Student: How does a binder grip a largely greasy surface, where shape must do much of the work? The target is a DUF4252 domain-containing protein from Bacteroidia, and the binder is a nanobody, each numbered sequentially.

Target: MKKTLSILSLIFLFTTVVEAQTIDKFFKKYSNDDNFEYISVGKGMMKFASIFTDYSVLTDGTLETVSSLKVLKLKKESATETLSDKFTKEIEKLIEKGDFETSLEKRDKNSRTYIYKRVDKRANADVIVYSKDITGVSVVWLKGKTSQEEAERFQEEKATKGKEE

Starting nanobody: QVQLQESGGGLVQAGGSLRLSCTASGRSISTYNMGWFRQAPGKDREFVAAIHPSGIPADNAGSVKGRFTISRDNAKNTVYLQMNSLKPEDTAVYYCAALEINKRNPFLKKFYWGQGTQVTVSS

The predicted pose of the binder on its target:
């Protein structure tokens, strides 16, 4: 038991570093899958994409600016219960491992929407919007900047949660 | 699905003017944000100008501010780029872009591109 815990601790440290790139891998995995619609808007196109869009409202007040936007949407005609559950479970795993916090959870009779955020010391943020309704399942990944106040708040919460370990 | 075709490119002397046209087919552009981009050899495609369905333009890229004017004629399903006081640095392939915004899901940003038209400004 003690020997097993020591080995697992070392493996966890190394695997945690490797898994810090899971958002990119998740989107890359599904971006070539014909069951999904994939949209990617990089920094050069975000000026055009953002002209008349308020991303602060769309991200529950998190992002002041957006530098990239990626969307995965499971096509309605491809949405079996098995594929939808697999996609959803992979998203849940990504959130659990990625130091995200829940910004908003909205559940209606026919729909669910979750907004998750992760913010670093320099106010860089990742926002993931998960939506499931009768038309299907989608995941949106926005990268951008948040306020310095939000960055400080997020780092304080992360440090407190780490001490509970 | 909207299809875009640019025209009006060509060779022009520095200080001259050109007017690019982008005619859409397949759908009306009356509800689309429309824009112009350009790509010089060996460089990334860059934003030039954009215009709202209402006819209100956004600010142009700094490099073309005051020289280029975007406009639209929804009845002709066409967007224009008036380029004045042309410089050799404006030499590029110019692309028309259409942005479809889904009212039900504002994250669904669907872009449609034309094939491009060459503009060459000689010194």

Tutor: It has to cover nonpolar side chains without crowding them. All structures and binding effects here are computed, and would need confirming by experiment.

Student: The binder's Gly35, in CDR1, only grazes target Phe48. Does Gly35 to Arg leave binding intact?

Tutor: No, it severely impairs predicted binding. No reliable bound arrangement emerges, perhaps because a long, charged side chain cannot fit beside that ring.

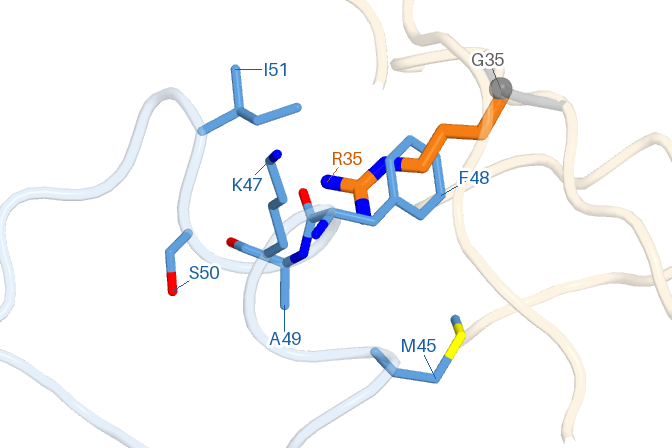
Gly35 to Arg, overlaid on the earlier pose near target Met45, Phe48 and Ile51, with the old residue gray, the new orange and the target blue. In every panel, a dashed line is a polar contact in that particular model; only those that persist from model to model count as bonds in the text.

Student: Leu99, in CDR3, rests against target Phe48. Is the Leu99 to Val variant a poorer binder than the starting design?

Tutor: Yes, it is predicted to be poorer. Valine still meets Phe48, and binder Lys109 picks up target Tyr55, but the shorter side chain probably fills the space less well.

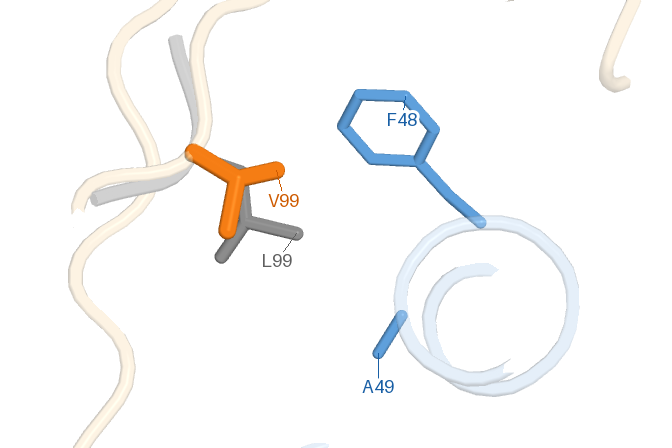
Leu99 to Val, beside target Phe48 and Ala49.

Student: His52 in CDR2 touches target Phe52, and Ala97 in CDR3 touches target Phe48. Would you estimate that His52 to Phe with Ala97 to Val strengthens, weakens or preserves binding?

Tutor: Strengthens it greatly, by this estimate, so this becomes the working design. The new phenylalanine meets target Ile51 and Phe52, while the valine stays on Phe48. Binder Ala50, Leu99 and Ile101 also reach target Phe52, though Lys109 loses its hydrogen bond to the target's Ala49 backbone. Fuller nonpolar packing is the likely gain, but neither mutation can be credited alone.

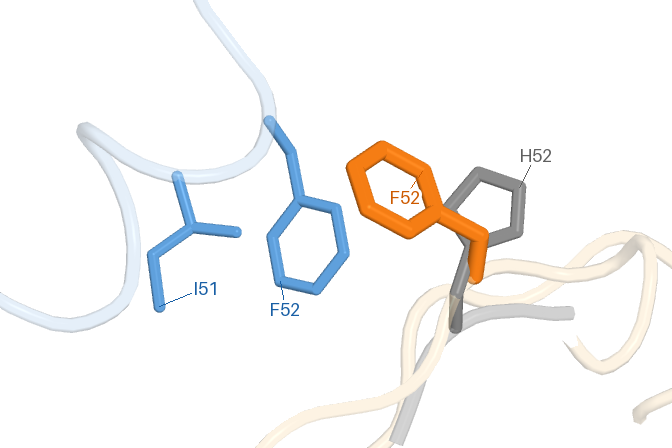
His52 to Phe, beside target Ile51 and Phe52.

Student: Asn33, in CDR1, lies against target Phe52. Does Asn33 to Val favour binding or disfavour it?

Tutor: Strongly disfavours it, as modelled. Valine touches both target Phe48 and Phe52, but binder Leu99 loses target Ala49 and Phe52, and binder Lys109 loses a hydrogen bond to target Tyr55. A branched, nonpolar residue here may unsettle its neighbours.

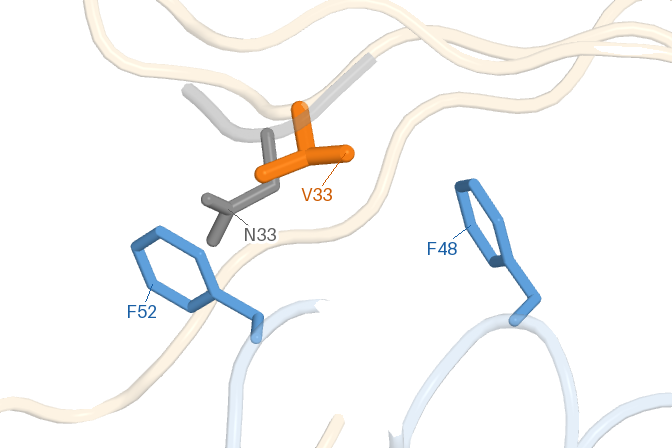
Asn33 to Val, with target Phe48 and Phe52.

Student: Binder Leu99 now contacts target Phe48, Ala49 and Phe52. Say whether Leu99 to Phe hurts or helps.

Tutor: It hurts predicted binding badly. The ring keeps those partners, but binder Phe52 loses target Ile51 and binder Lys109 loses target Ala49. With valine also poorer, the space seems suited to leucine's size and shape.

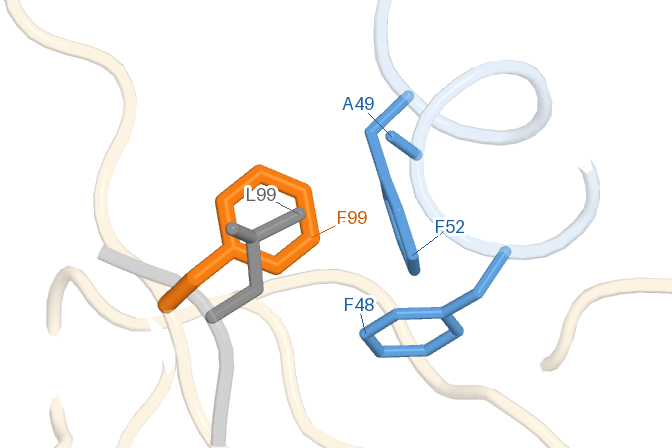
Leu99 to Phe, among target Phe48, Ala49 and Phe52.

Student: In CDR3, Arg104 brushes target Thr135, while Phe111 sits against target Val41, Met45 and Phe48. Does Arg104 to Asn with Phe111 to Met leave binding intact?

Tutor: No, computed binding is much weaker. Asn104 makes no lasting contact, and Met111 keeps Met45 and Phe48 but misses Val41. Binder Leu99, Leu108 and Lys109 lose contacts too. Removing the ring may be responsible, though this pair cannot establish that.

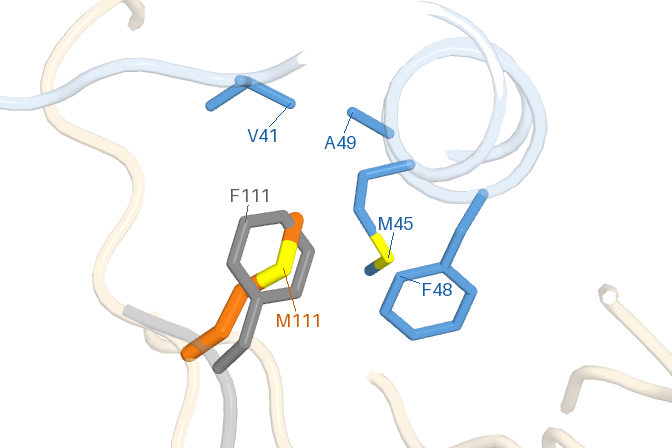
Phe111 to Met, with target Val41, Met45, Phe48 and Ala49.

Student: Take Phe111 to Lys alone, at that same patch of target Val41, Met45 and Phe48. Is this variant a poorer binder than the working design?

Tutor: Yes, far poorer in the prediction, with no dependable placement on the target. Burying a charge among those nonpolar groups would probably be costly.

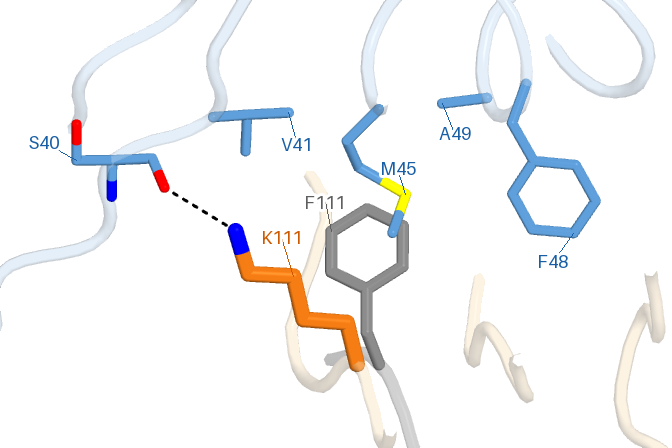
Phe111 to Lys, near target Val41, Met45 and Phe48.

Student: Leu99 touches target Phe48, Ala49 and Phe52, and its CDR3 neighbour Ile101 shares that last ring. What is your best estimate for Leu99 to Pro with Ile101 to Thr?

Tutor: Binding is expected to weaken sharply. Proline retains only Phe48, and threonine has no stable contact. Further along the loop, Pro106 trades target Leu58 for Tyr55, and Phe107 loses target Val129 and Leu142. A constrained backbone, reduced nonpolar surface or both may shift CDR3.

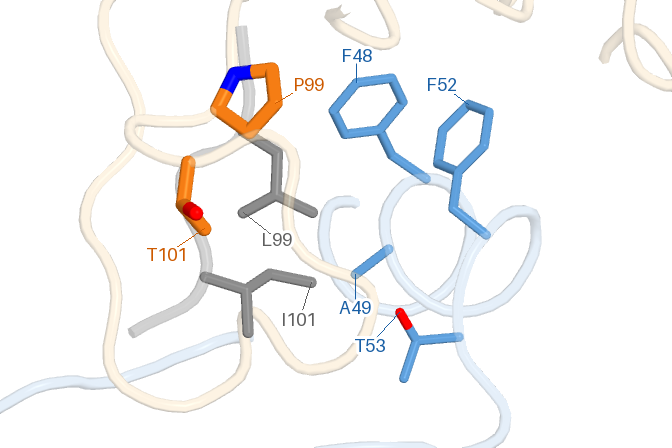
Leu99 to Pro and Ile101 to Thr, near target Phe48, Ala49, Phe52 and Thr53.

Student: Does Phe111 to Leu, replacing the binder's ring against target Val41, Met45 and Phe48, favour binding or disfavour it?

Tutor: The prediction heavily disfavours it. Leucine holds Met45 and Phe48 but misses Val41, while binder Phe107 loses target Leu69 and binder Leu108 loses target Ile39. Being nonpolar is apparently insufficient here without the ring's reach and flat face.

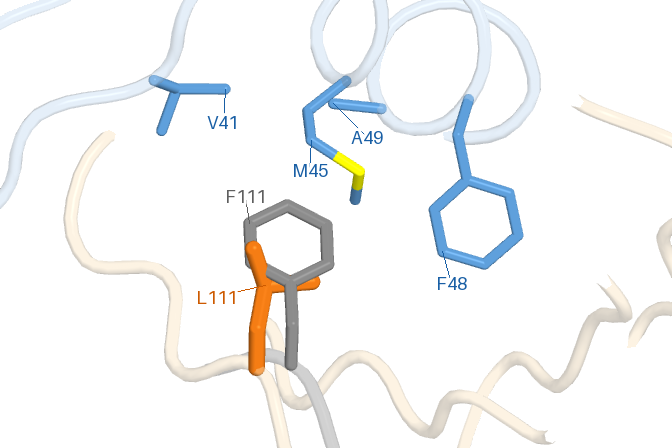
Phe111 to Leu, with target Val41, Met45, Phe48 and Ala49.

Student: Binder Asn33 touches target Phe52, and the binder's own Phe52 touches target Ile51 and Phe52. Does Asn33 to Ala with Phe52 to Leu hurt or help?

Tutor: It hurts a great deal, by the calculation. Both new residues meet target Phe52, but the Ile51 contact goes, and binder Leu99, Leu108 and Lys109 also shed contacts. Shrinking both side chains may leave the fit loose.

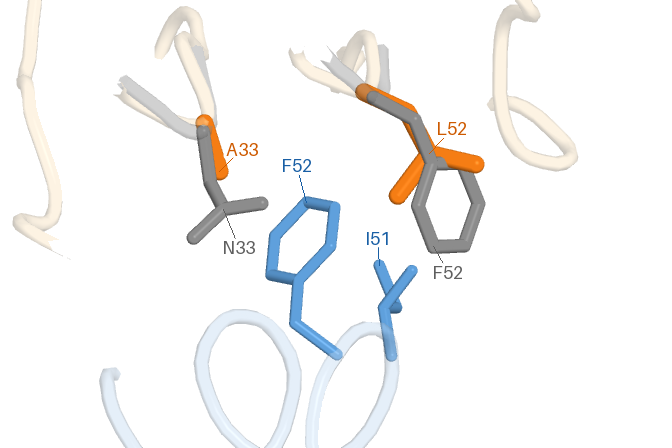
Asn33 to Ala and Phe52 to Leu, beside target Ile51 and Phe52.

Student: Does binder Phe52 to Leu by itself, opposite target Ile51 and Phe52, leave binding intact?

Tutor: No, it impairs modelled binding. Leucine keeps only target Phe52, and binder Ile101 parts from that ring. An aromatic side chain probably covers this spot better. The loss is smaller than with the pair, suggesting that Asn33 to Ala adds its own cost.

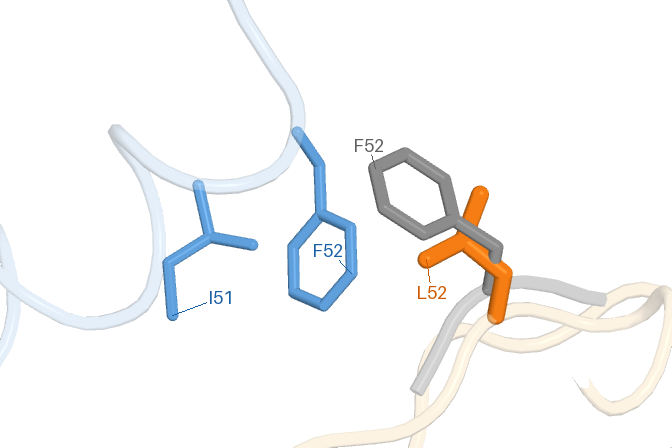
Phe52 to Leu, beside target Ile51 and Phe52.

Student: Consider binder Asn33 again, against target Phe52. Is the Asn33 to Asp variant a poorer binder than the working design?

Tutor: No, it is predicted to bind better, and it is carried forward. Aspartate still touches target Phe52, although binder Leu99 and Ile101 no longer do, and binder Lys110 forms a salt bridge with target Glu37. Keeping asparagine's compact polar shape may preserve the fit, but the local contacts do not explain the gain.

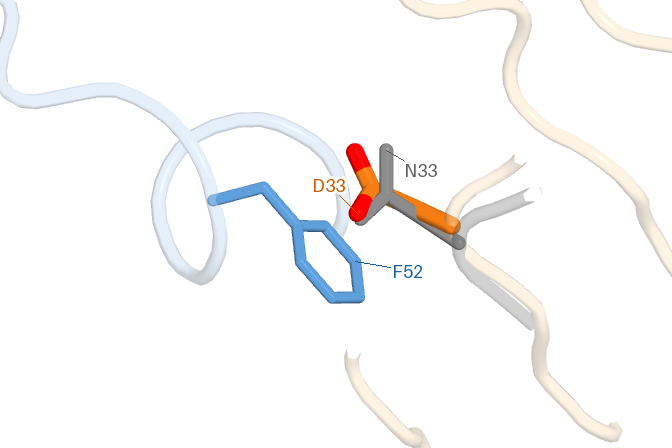
Asn33 to Asp, next to target Phe52.

Student: Lys109, in CDR3, hydrogen-bonds to target Thr53 and leans on target Leu69. Would you expect Lys109 to Met to strengthen, weaken or preserve binding?

Tutor: Strengthen it, by this estimate, so it joins the working design. Methionine gives up the hydrogen bond, keeps Leu69 and adds target Val41. Binder Phe107 gains target Tyr55, while the Glu37 salt bridge and binder Leu108's contact with target Ile39 disappear. An uncharged, flexible chain probably suits these greasy surroundings better.

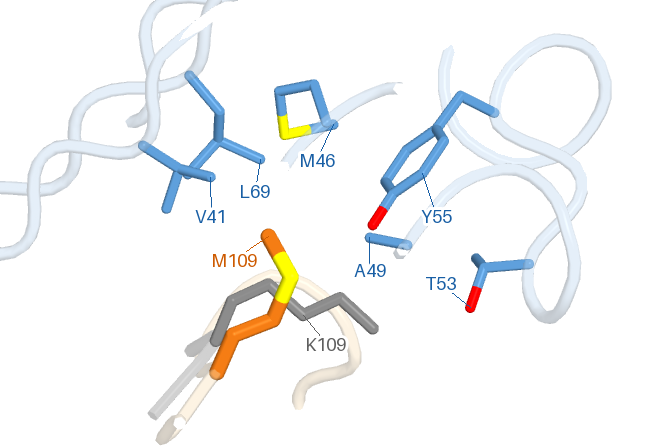
Lys109 to Met, among target Val41, Thr53, Tyr55 and Leu69.

Student: Binder Asp33 sits against target Phe52. Does Asp33 to Trp favour binding or disfavour it?

Tutor: It is computed to disfavour it strongly. Tryptophan still meets that ring, and binder Leu108 regains target Ile39, but binder Phe52 loses target Ile51. Together with the valine and alanine variants, this suggests that the position prefers a small polar residue.

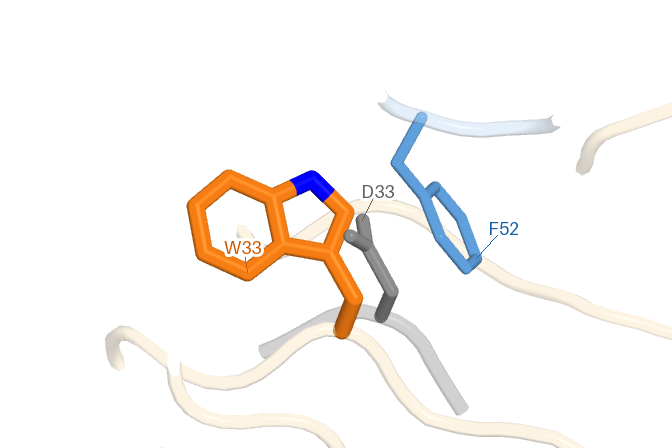
Asp33 to Trp, next to target Phe52.

Student: Say whether Gly35 to Leu, where the binder just skims target Phe48, hurts or helps.

Tutor: It hurts severely in the prediction, and no convincing complex forms. Since both charged arginine and neutral leucine fare badly, lack of room is the likely cause.

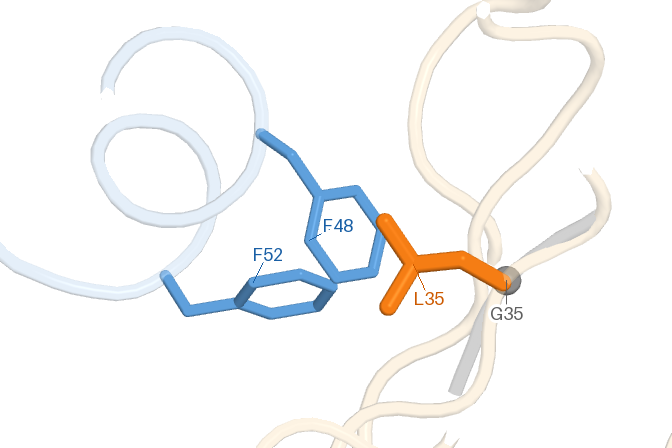
Gly35 to Leu, overlaid on the earlier pose near target Phe48 and Phe52.

Student: Binder Val97 contacts target Phe48. Does Val97 to Ile leave binding intact?

Tutor: Yes, predicted binding is essentially untouched, and the working design keeps valine. Isoleucine still meets Phe48, though binder Phe111 loses that contact and binder Phe52 loses target Ile51. The extra carbon seems tolerated without adding anything.

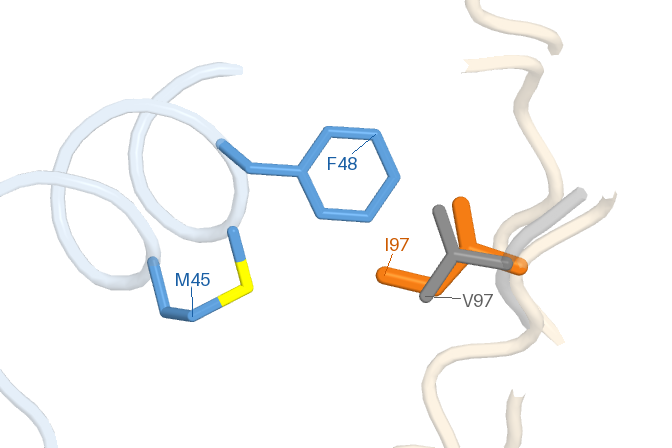
Val97 to Ile, beside target Met45 and Phe48.

Student: The binder's Ile51, in CDR2, hardly reaches target Phe52. Is the Ile51 to Val variant a poorer binder?

Tutor: No, it is modelled as about equivalent, and isoleucine stays. Valine is just as marginal to the interface, which probably explains the indifference.

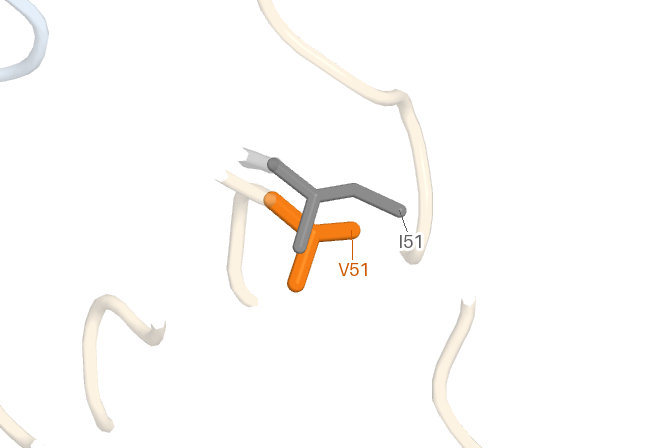
Binder Ile51 to Val, with no target residue near enough to be drawn.

Student: Binder Phe52 lies against target Ile51 and Phe52. By your best estimate, does Phe52 to Tyr strengthen, weaken or preserve binding?

Tutor: Preserves it, by this estimate, and phenylalanine is retained. Tyrosine keeps target Phe52 but not Ile51, which binder Asp59 now touches, and binder Leu108 gains target Ile39. The ring appears to matter more than the added hydroxyl.

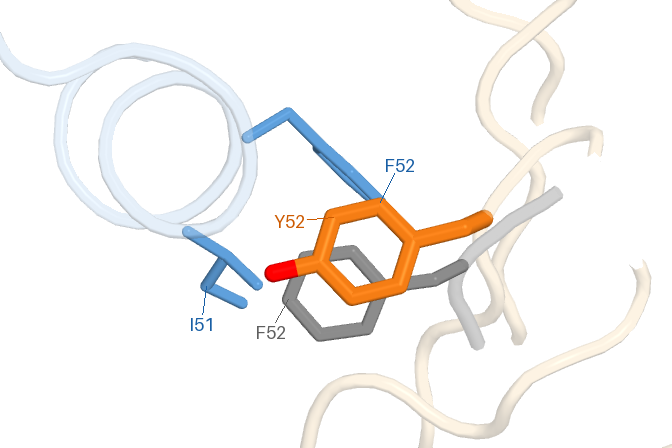
Phe52 to Tyr, beside target Ile51 and Phe52.

Student: Which design comes out best overall?

Tutor: The one carrying Asn33 to Asp, His52 to Phe, Ala97 to Val and Lys109 to Met. It is predicted to bind far better than the start, with a confidently modelled interface.

Final nanobody: QVQLQESGGGLVQAGGSLRLSCTASGRSISTYDMGWFRQAPGKDREFVAAIFPSGIPADNAGSVKGRFTISRDNAKNTVYLQMNSLKPEDTAVYYCVALEINKRNPFLMKFYWGQGTQVTVSS

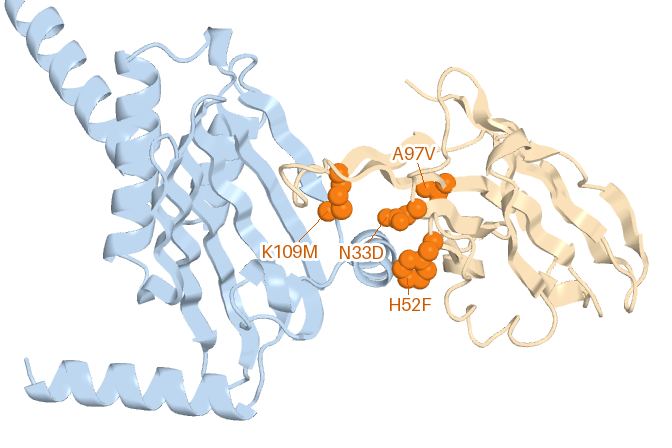
The final complex, with the target pale blue, the binder pale orange and side chains that differ from the start as orange spheres.

Student: So what does this target want from a binder?

Tutor: The predictions favour a closely fitted nonpolar cover for the target's helical Met45, Phe48, Ile51 and Phe52. The binder supplies it through framework Phe37, Phe47 and Trp113, along with Ala50, Phe52, Val97, Leu99 and Phe111 in its loops. CDR3 extends the cover onto the target's strands, with Phe107 on Leu69, Val129, Val140 and Leu142, Leu108 on Val71, and Met109 on Val41 and Leu69. The roles of the framework residues, Ala50, Phe107 and Leu108 are inferred from contacts alone.

On the binder, the predictions prefer phenylalanine or tyrosine at 52, valine or isoleucine at 97, leucine at 99, methionine over lysine at 109, and phenylalanine at 111. They argue against bulk at Gly35, resizing Leu99, or trading the ring at 111 for an aliphatic or charged chain. Nor do they reward grease everywhere: position 33 does best small and polar, with aspartate ahead of the others tried.